# Varying a minibinder against ribosome-binding factor A

The target was ribosome-binding factor A from Ignavibacteriota, a bacterial protein that helps the small ribosomal subunit mature. Its binding site combined a strand surface, neighboring loops and flanking helices, with hydrophobic side chains set among polar groups.

Target sequence: MSVRQEKISSLIQETLSNIFLQKVLDPELGLVTITKTKVTPDLKIAKVYLSVYEKDKRSYVLEHIESIKGFIRSELAKKVNLRYTPELQFYIDDTMDYVEKMNEIFNNLKDDSNKENEAN

Starting minibinder, 94 residues: SDEERKAKLLEIKEKMEETANELKKFIKMFIDGEEGIDIEKLEQVLDKLEELVNQNDALVGPSDEGFQPVLKLGKKYLSHGFQLIILIKRRAAQ

In silico complex, binder last:
Amino acid sequence: MSVRQEKISSLIQETLSNIFLQKVLDPELGLVTITKTKVTPDLKIAKVYLSVYEKDKRSYVLEHIESIKGFIRSELAKKVNLRYTPELQFYIDDTMDYVEKMNEIFNNLKDDSNKENEAN
Amino acid sequence: SDEERKAKLLEIKEKMEETANELKKFIKMFIDGEEGIDIEKLEQVLDKLEELVNQNDALVGPSDEGFQPVLKLGKKYLSHGFQLIILIKRRAAQ
């Protein structure tokens, strides 16, 4: 990804995170974090990845966010100084599960050492 | 030295995990619908987590592969913690 794409992706992610905090999040949605934003090379689409803390709410959160996508994009357009505000595509990011799995692998290296000692 | 830096990173990792576990308790209280969550104590937990994340971020380098996931996890929990404070206040205002 080019430096320009990275800068725009970071700007959009920071701006969207503030919009979520101020105008989107409520107790019924729970904890929803934007963990990654990737802008396409033509800068026309921003792919926004959402981490939903309560896994059973993932579908509900995605449906809600999609239902107000136009409002979110309108708020983004007001706050960013871009020639063209990209269209938003929202995805569930299960990276928190992945990072927890990676930490489990790391701890298993310690556990394997303990198991090796016990087996001997 | 490199050995001292890695030992400090491990110490920070353990403290971050302990602090994140404290934060998880507050998250569970919120999810369970508990009233009267102690926001001042939650803020203290978040201040400590933020300090630890900043220390880790300042020390972790490209050669510290095992600590990059710890830093990412810490940053995610910090973000969840800031959202948690706002959500607790909004629910109390209902």
């Amino acid at each position: 990804m080019s430096v320009r794409q990275e800068k725009i992706s970071s700007l959009i992610q920071e701006t969207l995170s503030n919009i979520f905090l101020q105008k989107v999040l409520d107790p019924e949605l729970g904890l929803v974090t934007i963990t990654k934003t990737k802008v396409t090379p033509d800068l026309k689409i921003a792919k926004v990845y959402l981490s939903v803390y309560e896994k059973d709410k993932r579908s509900y959160v995605l449906e809600h966010i999609e239902s107000i996508k136009g409002f979110i994009r309108s708020e983004l357009a007001k706050k960013v100084n871009l020639r063209y505000t990209p269209e938003l595509q929202f995805y569930i990011d299960d990276t928190m599960d992945y990072v927890e799995k990676m930490n489990e692998i790391f701890n298993n290296l310690k556990d394997d050492s303990n198991k090796e000692n016990e087996a001997n | 030295s490199d050995e001292e830096r890695k030992a400090k990173l491990l110490e920070i990792k353990e403290k971050m995990e302990e602090t994140a576990n404290e934060l998880k308790k507050f998250i569970k209280m919120f999810i369970d619908g508990e009233e009267g969550i102690d926001i001042e104590k939650l803020e203290q937990v978040l201040d400590k987590l933020e300090e630890l994340v900043n220390q880790n971020d300042a020390l972790v380098g490209p050669s510290d592969e095992g600590f990059q996931p710890v830093l990412k996890l810490g940053k995610k929990y910090l973000s969840h913690g800031f959202q948690l404070i706002i959500l607790i206040k909004r629910r109390a205002a209902q």

All structures and effects on binding here are a model's predictions, presumably reasonable but never measured.

The binder initially met the target through its first and third helices. Each round applied substitutions to the baseline, meaning the best design up to that point.

## Round 1: Ile27 to Leu and His80 to Leu

With Ile27 to Leu and His80 to Leu included, the binder was predicted to underperform the baseline. Ile27, in helix 1, had rested against target Leu31 and Tyr53. His80, in helix 3, had shared those partners and also reached target Thr33 and Met96. Leucine lacks histidine's flat, polar ring, but the variant could not be placed reliably, leaving each substitution's role unclear. Neither was kept.

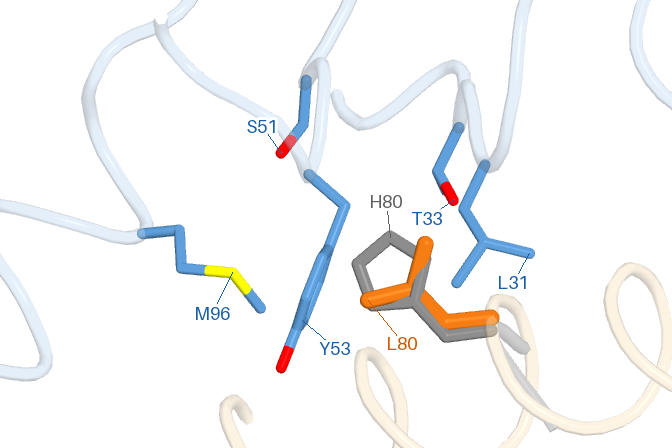
His80 to Leu overlaid on the earlier pose, with the old side chain gray, the new one orange, and target Leu31, Thr33, Tyr53 and Met96 blue. These views use one predicted model apiece and draw its polar contacts as dashes; some don't hold up in repeat predictions, and the text doesn't count them.

## Round 2: Ile27 to Leu

Ile27 to Leu alone was computed to be unfavorable and was dropped. No dependable binding arrangement emerged. Because these side chains differ only in where they branch, the fit against target Leu31 and Tyr53 probably depended on shape as well as hydrophobicity.

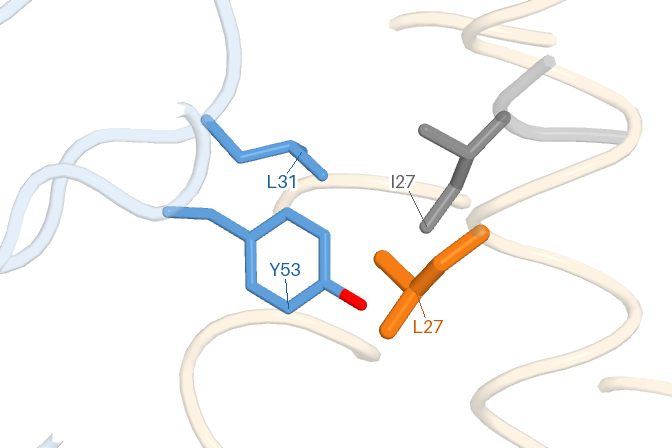
Ile27 to Leu beside target Leu31 and Tyr53.

## Round 3: Gln83 to Met and Arg90 to Phe

For the variant carrying Gln83 to Met and Arg90 to Phe, predicted binding was worse, and the baseline stood. Both helix 3 residues had hydrogen-bonded to the target backbone, Gln83 at Val32 and Arg90 at Leu21 and Leu25. Neither new side chain can donate such bonds, a plausible cost, although the variant's placement was uncertain.

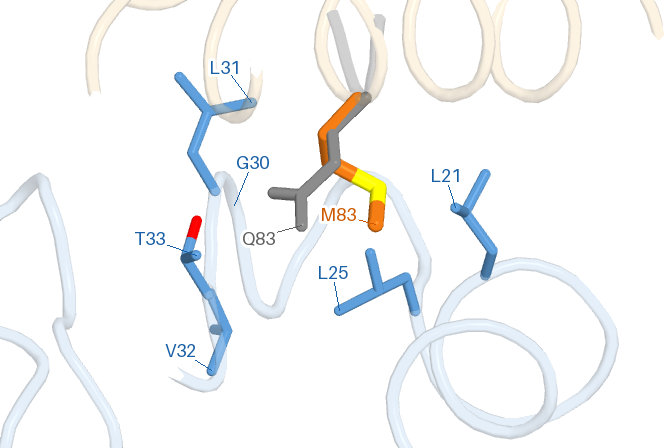
Gln83 to Met overlaid on the earlier pose, near target Leu25, Val32 and Thr33.

## Round 4: Ile31 to Lys

Once Ile31 to Lys was introduced, modelled binding became neither tighter nor weaker. In helix 1, isoleucine had touched target Tyr53 and Glu54. Lysine left the tyrosine and formed a salt bridge with the glutamate, while binder Ser79 gained a hydrogen bond to target Thr33. Gains and losses may have cancelled, and the baseline kept isoleucine.

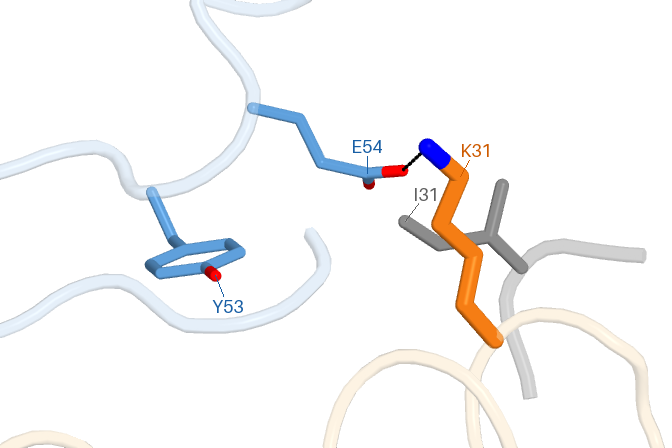
Ile31 to Lys beside target Tyr53 and Glu54.

## Round 5: Leu10 to Ile

With Leu10 to Ile included, the binder was expected to track the baseline closely. Neither side chain at this helix 1 position engaged the target consistently. The pose moved and binder Val70 met target Phe106, without evident benefit, so leucine stayed.

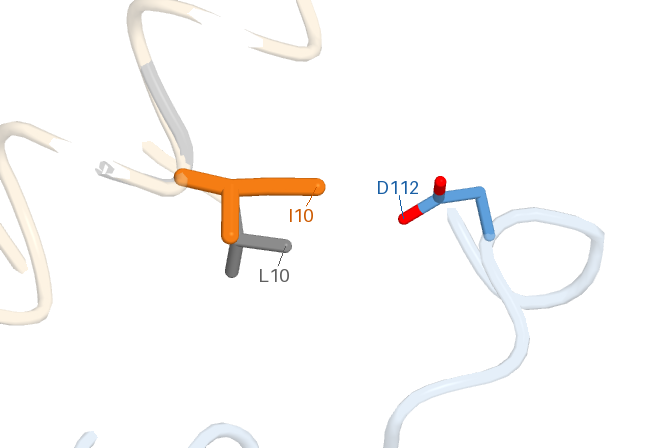
Leu10 to Ile with target Asp112, the old binder overlaid on the new pose.

## Round 6: Leu73 to Tyr and Leu84 to Tyr

Pairing Leu73 to Tyr with Leu84 to Tyr was unfavorable in the prediction. Along helix 3, Leu73 had contacted target Val99 and Asn103, and Leu84 had contacted target Leu31. Bulky rings may have crowded either spot, but there was no trustworthy pose to confirm this. Both leucines remained.

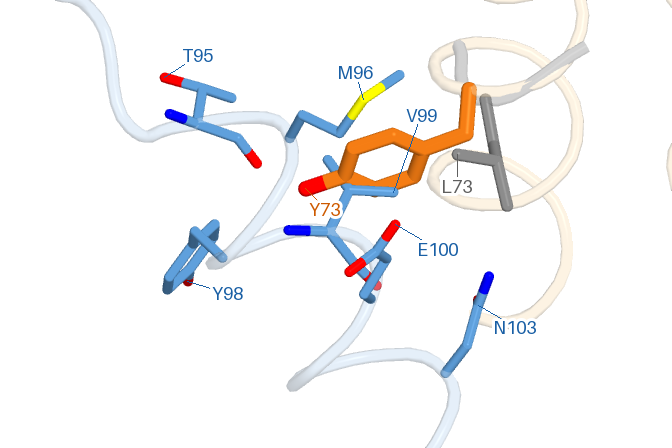
Leu73 to Tyr overlaid on the earlier pose, near target Met96, Val99 and Asn103.

## Round 7: Leu73 to Asn and Gln94 to Ser

For the Leu73 to Asn and Gln94 to Ser variant, computed binding was worse, and the pair was discarded. Gln94, at the binder's tip, had no regular partner, so suspicion fell on the short, polar asparagine replacing leucine beside target Val99. The variant's geometry was unresolved, however, and neither substitution was tested alone.

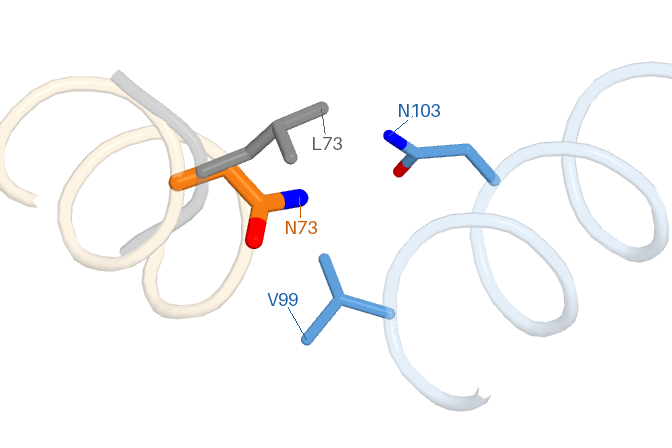
Leu73 to Asn overlaid on the earlier pose, near target Val99 and Asn103.

## Round 8: His80 to Tyr and Gln83 to Asp

Once His80 to Tyr and Gln83 to Asp were introduced, predicted binding weakened. The complex was too uncertain to interpret directly. Tyrosine may have been too large for histidine's place by target Leu31, Thr33 and Tyr53, and aspartate lacks the reach and amide that glutamine offered the backbone of target Val32. The baseline was unchanged.

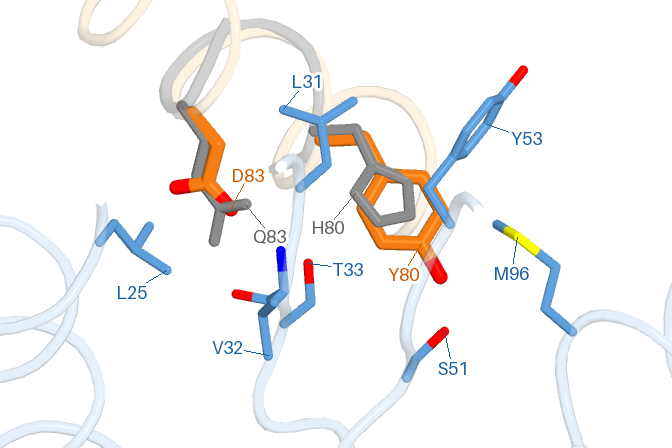
His80 to Tyr and Gln83 to Asp overlaid on the earlier pose, near target Leu31, Val32, Thr33 and Tyr53.

## Round 9: Gly66 to Phe and Ile86 to Val

With Gly66 to Phe and Ile86 to Val included, the binder was predicted to outbind the baseline, and both were carried forward. Valine preserved the contact with target Leu21, while position 66 had no consistent partner before or after. Binder Tyr77 gained target Glu100, and binder His80 lost target Met96. These contacts did not readily explain the gain, though replacing flexible glycine may have steadied helix 3.

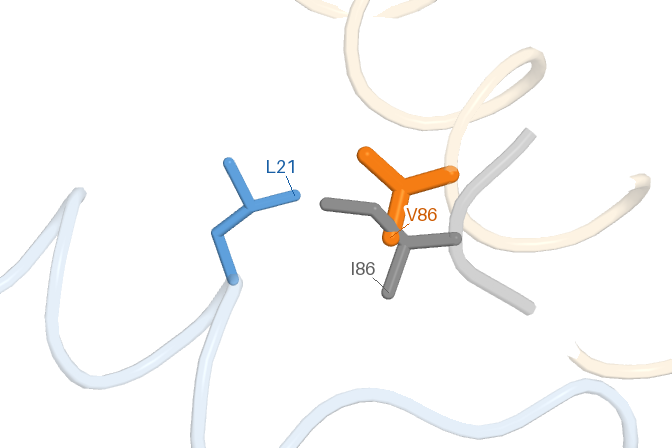
Ile86 to Val beside target Leu21.

## Round 10: Lys24 to Trp

Lys24 to Trp was computed to be strongly unfavorable and was rejected. This helix 1 lysine had only grazed target Tyr53 and Glu104, so lost contacts hardly explained so large a drop. The bulky indole may have obstructed the binder's approach, but no reliable complex was obtained.

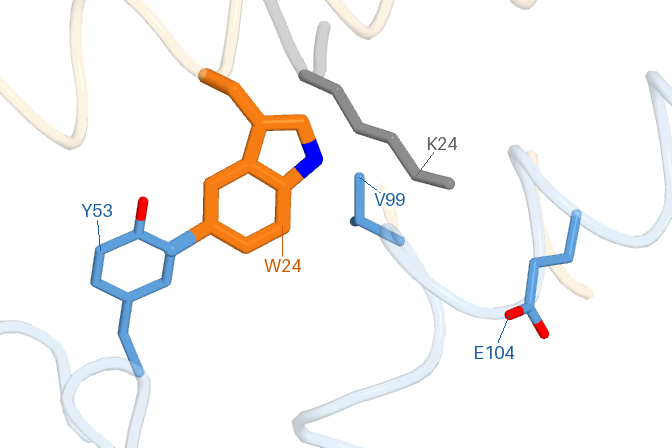
Lys24 to Trp with target Tyr53, Val99 and Glu104.

## Round 11: Ile31 to Arg and Pro69 to Leu

For the Ile31 to Arg and Pro69 to Leu variant, modelled binding was worse. Arginine formed a salt bridge with target Glu54, and leucine, in helix 3, kept proline's contact with target Val99. Binder Glu17 gained a hydrogen bond to target Asn103, but binder Phe30 and Tyr77 parted from target Pro27 and Glu100, respectively. The lost packing perhaps outweighed the polar gains. Neither substitution was retained.

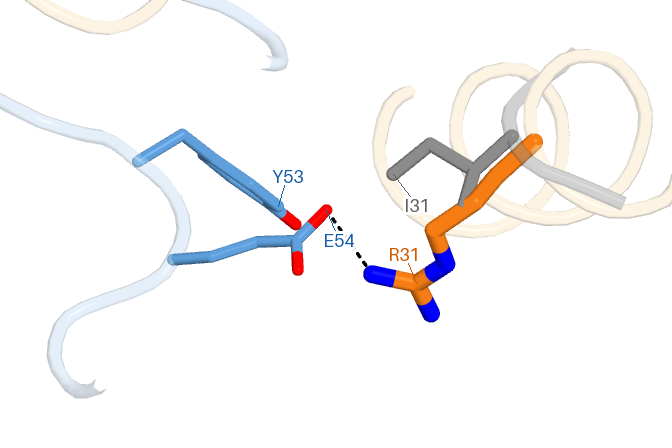
Ile31 to Arg near target Tyr53 and Glu54, the old binder overlaid on the new pose.

## Round 12: Ile31 to Ala and Gln83 to Ile

Once Ile31 to Ala and Gln83 to Ile were introduced, expected binding became far weaker, and both were dropped. Alanine offers little surface to target Tyr53 and Glu54, while isoleucine cannot reproduce glutamine's hydrogen bond to the backbone of target Val32. Either could have mattered, and the variant's position remained uncertain.

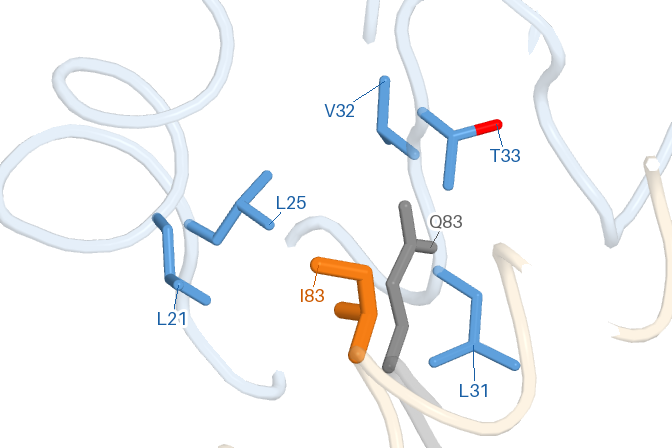
Gln83 to Ile among target Leu21, Leu25, Val32 and Thr33.

## Round 13: Arg90 to Pro

With Arg90 to Pro included, the binder was predicted to fall far short of the baseline. Arginine had hydrogen-bonded to the backbone of target Leu21, Gln22 and Leu25. Proline cannot donate hydrogen bonds and tends to break helices, which may explain why no convincing complex formed. Arginine stayed.

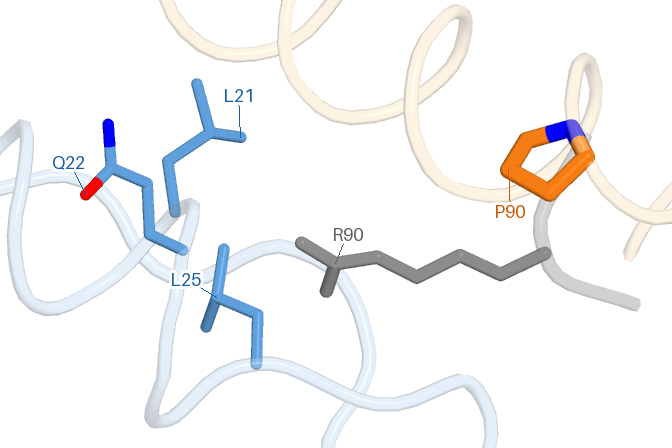
Arg90 to Pro overlaid on the earlier pose, near target Leu21, Gln22 and Leu25.

## Round 14: Lys13 to Leu and Glu14 to Gln

Together, Lys13 to Leu and Glu14 to Gln were modelled as unfavorable and were set aside. In helix 1, leucine exchanged lysine's glancing contact with target Asn103 for packing against target Phe106. Neutral glutamine gave up a salt bridge to target Lys110, and binder Tyr77 lost target Glu100. The new hydrophobic contact apparently did not compensate.

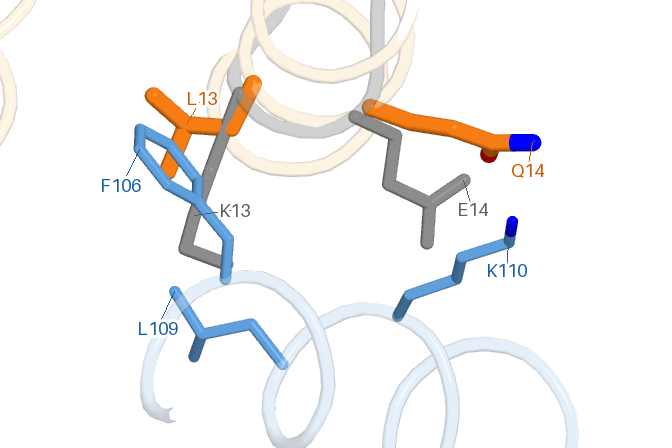
Lys13 to Leu and Glu14 to Gln near target Phe106, Leu109 and Lys110, the old binder overlaid on the new pose.

## Round 15: Pro69 to Ala and Lys76 to Ile

For the Pro69 to Ala and Lys76 to Ile variant, predicted binding was far better, making it the new baseline. The binder shifted, and position 69 moved from target Val99 to Tyr98. Lys76 had touched target Met96, with a hydrogen bond to Ser51 and a salt bridge to Glu100. Isoleucine instead nestled against target Thr35 and Thr95.

Binder Lys13 and Glu17 gained hydrogen bonds to target Asn103, and binder Phe66 reached target Met102. Binder Phe30, Ile31 and Leu73 lost target Pro27, Tyr53 and Glu100, respectively. Alanine may have regularized helix 3, and isoleucine may have suited the threonines' methyl groups, but their contributions were not separated.

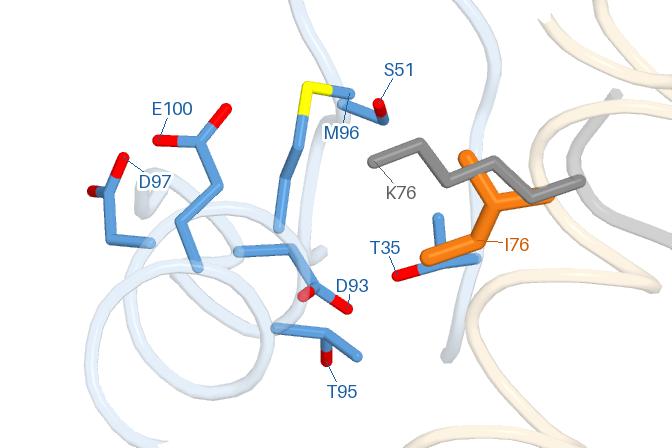
Lys76 to Ile among target Thr35, Ser51, Thr95, Met96 and Glu100.

## Round 16: Leu73 to Gln

Once Leu73 to Gln was introduced, computed binding was essentially unchanged. Like leucine, glutamine lay against target Met96 and Val99, and binder Ile76 picked up that methionine too. Glutamine's methylene groups probably supplied enough nonpolar surface in this pose. The baseline kept leucine.

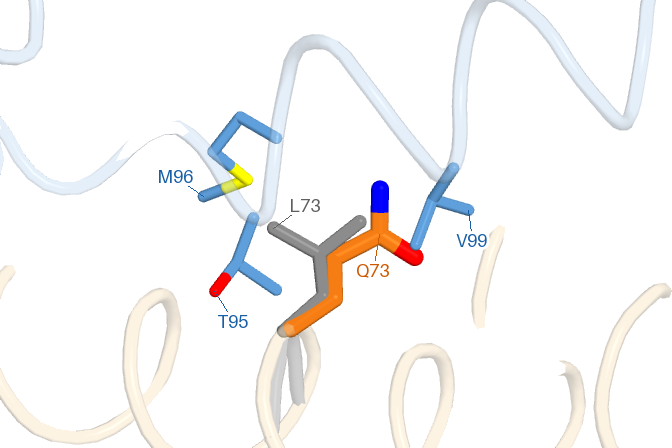
Leu73 to Gln beside target Thr95, Met96 and Val99.

## Round 17: Ile31 to Lys

With Ile31 to Lys included, the binder was expected to outbind the baseline, and the substitution was adopted. Lysine added a salt bridge to the existing contact with target Glu54. Binder Phe30, Glu65 and Ile76 gained target Pro27, Tyr98 and Ser51, respectively, while binder His80 lost its hydrogen bond and packing with that serine.

The same substitution had made no clear difference in round 4. By now isoleucine no longer touched target Tyr53, so replacing it may have cost less.

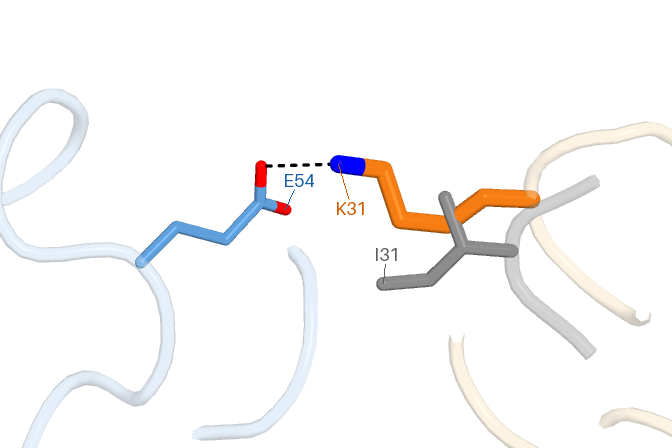
Ile31 to Lys beside target Glu54.

## Round 18: Gln83 to Arg

Gln83 to Arg was strongly unfavorable in the prediction and was not kept. Glutamine had touched target Leu25 and hydrogen-bonded to Thr33 and the Val32 backbone. Arginine instead bonded to the target backbone at Phe20, Val24 and Gly30, lying against Leu21, Leu31, Val32 and Thr33.

Binder His80 regained target Ser51 and binder Arg90 leaned on target Leu25, but the contacts just gained by binder Phe30, Glu65 and Ile76 vanished. Accommodating the long, charged side chain may have unsettled the wider interface.

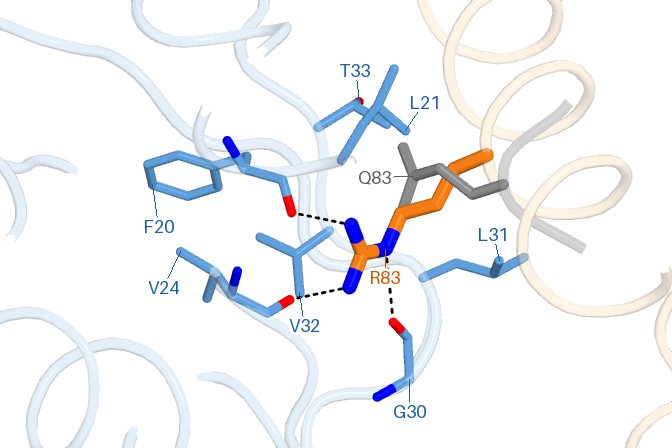
Gln83 to Arg among target Phe20, Val24, Gly30, Val32 and Thr33.

## The best design

The round 17 design ranked highest, with predicted binding far better than the start. It carried Ile31 to Lys, Gly66 to Phe, Pro69 to Ala, Lys76 to Ile and Ile86 to Val.

Final sequence: SDEERKAKLLEIKEKMEETANELKKFIKMFKDGEEGIDIEKLEQVLDKLEELVNQNDALVGPSDEFFQAVLKLGKIYLSHGFQLIVLIKRRAAQ

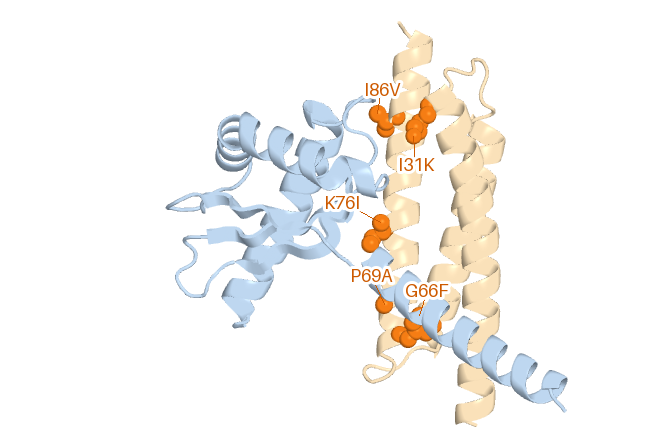
The final complex, with the target pale blue, the binder pale orange and side chains that differ from the start as orange spheres.

## What this target wants from a binder

The predictions favored a helix 3 that combined packing with well-placed hydrogen bonds. Binder Gln83 and Arg90 served the target backbone, and His80 lay across target Leu31 to Thr33 and Tyr53. Every variant replacing any of them fared worse, though His80 was never changed alone. Aliphatic binder residues at 86 and 87 covered the area around target Leu25.

Toward the target's Thr95 to Phe106 stretch, the favored binder offered aromatic Phe66, small Ala69 and branched, nonpolar Ile76, each introduced as part of a pair. Position 73 accepted leucine or glutamine. On helix 1, the predictions preferred isoleucine at 27, polar partners for target Asn103 at 13 and 17, and, in the later pose, lysine at 31 opposite target Glu54.

The clearest substitutions to avoid were tryptophan at 24, arginine at 83 and proline at 90, with a smaller predicted penalty for leucine at 27. Extra local contacts did not ensure better predicted binding, so each side chain was best judged within the whole interface.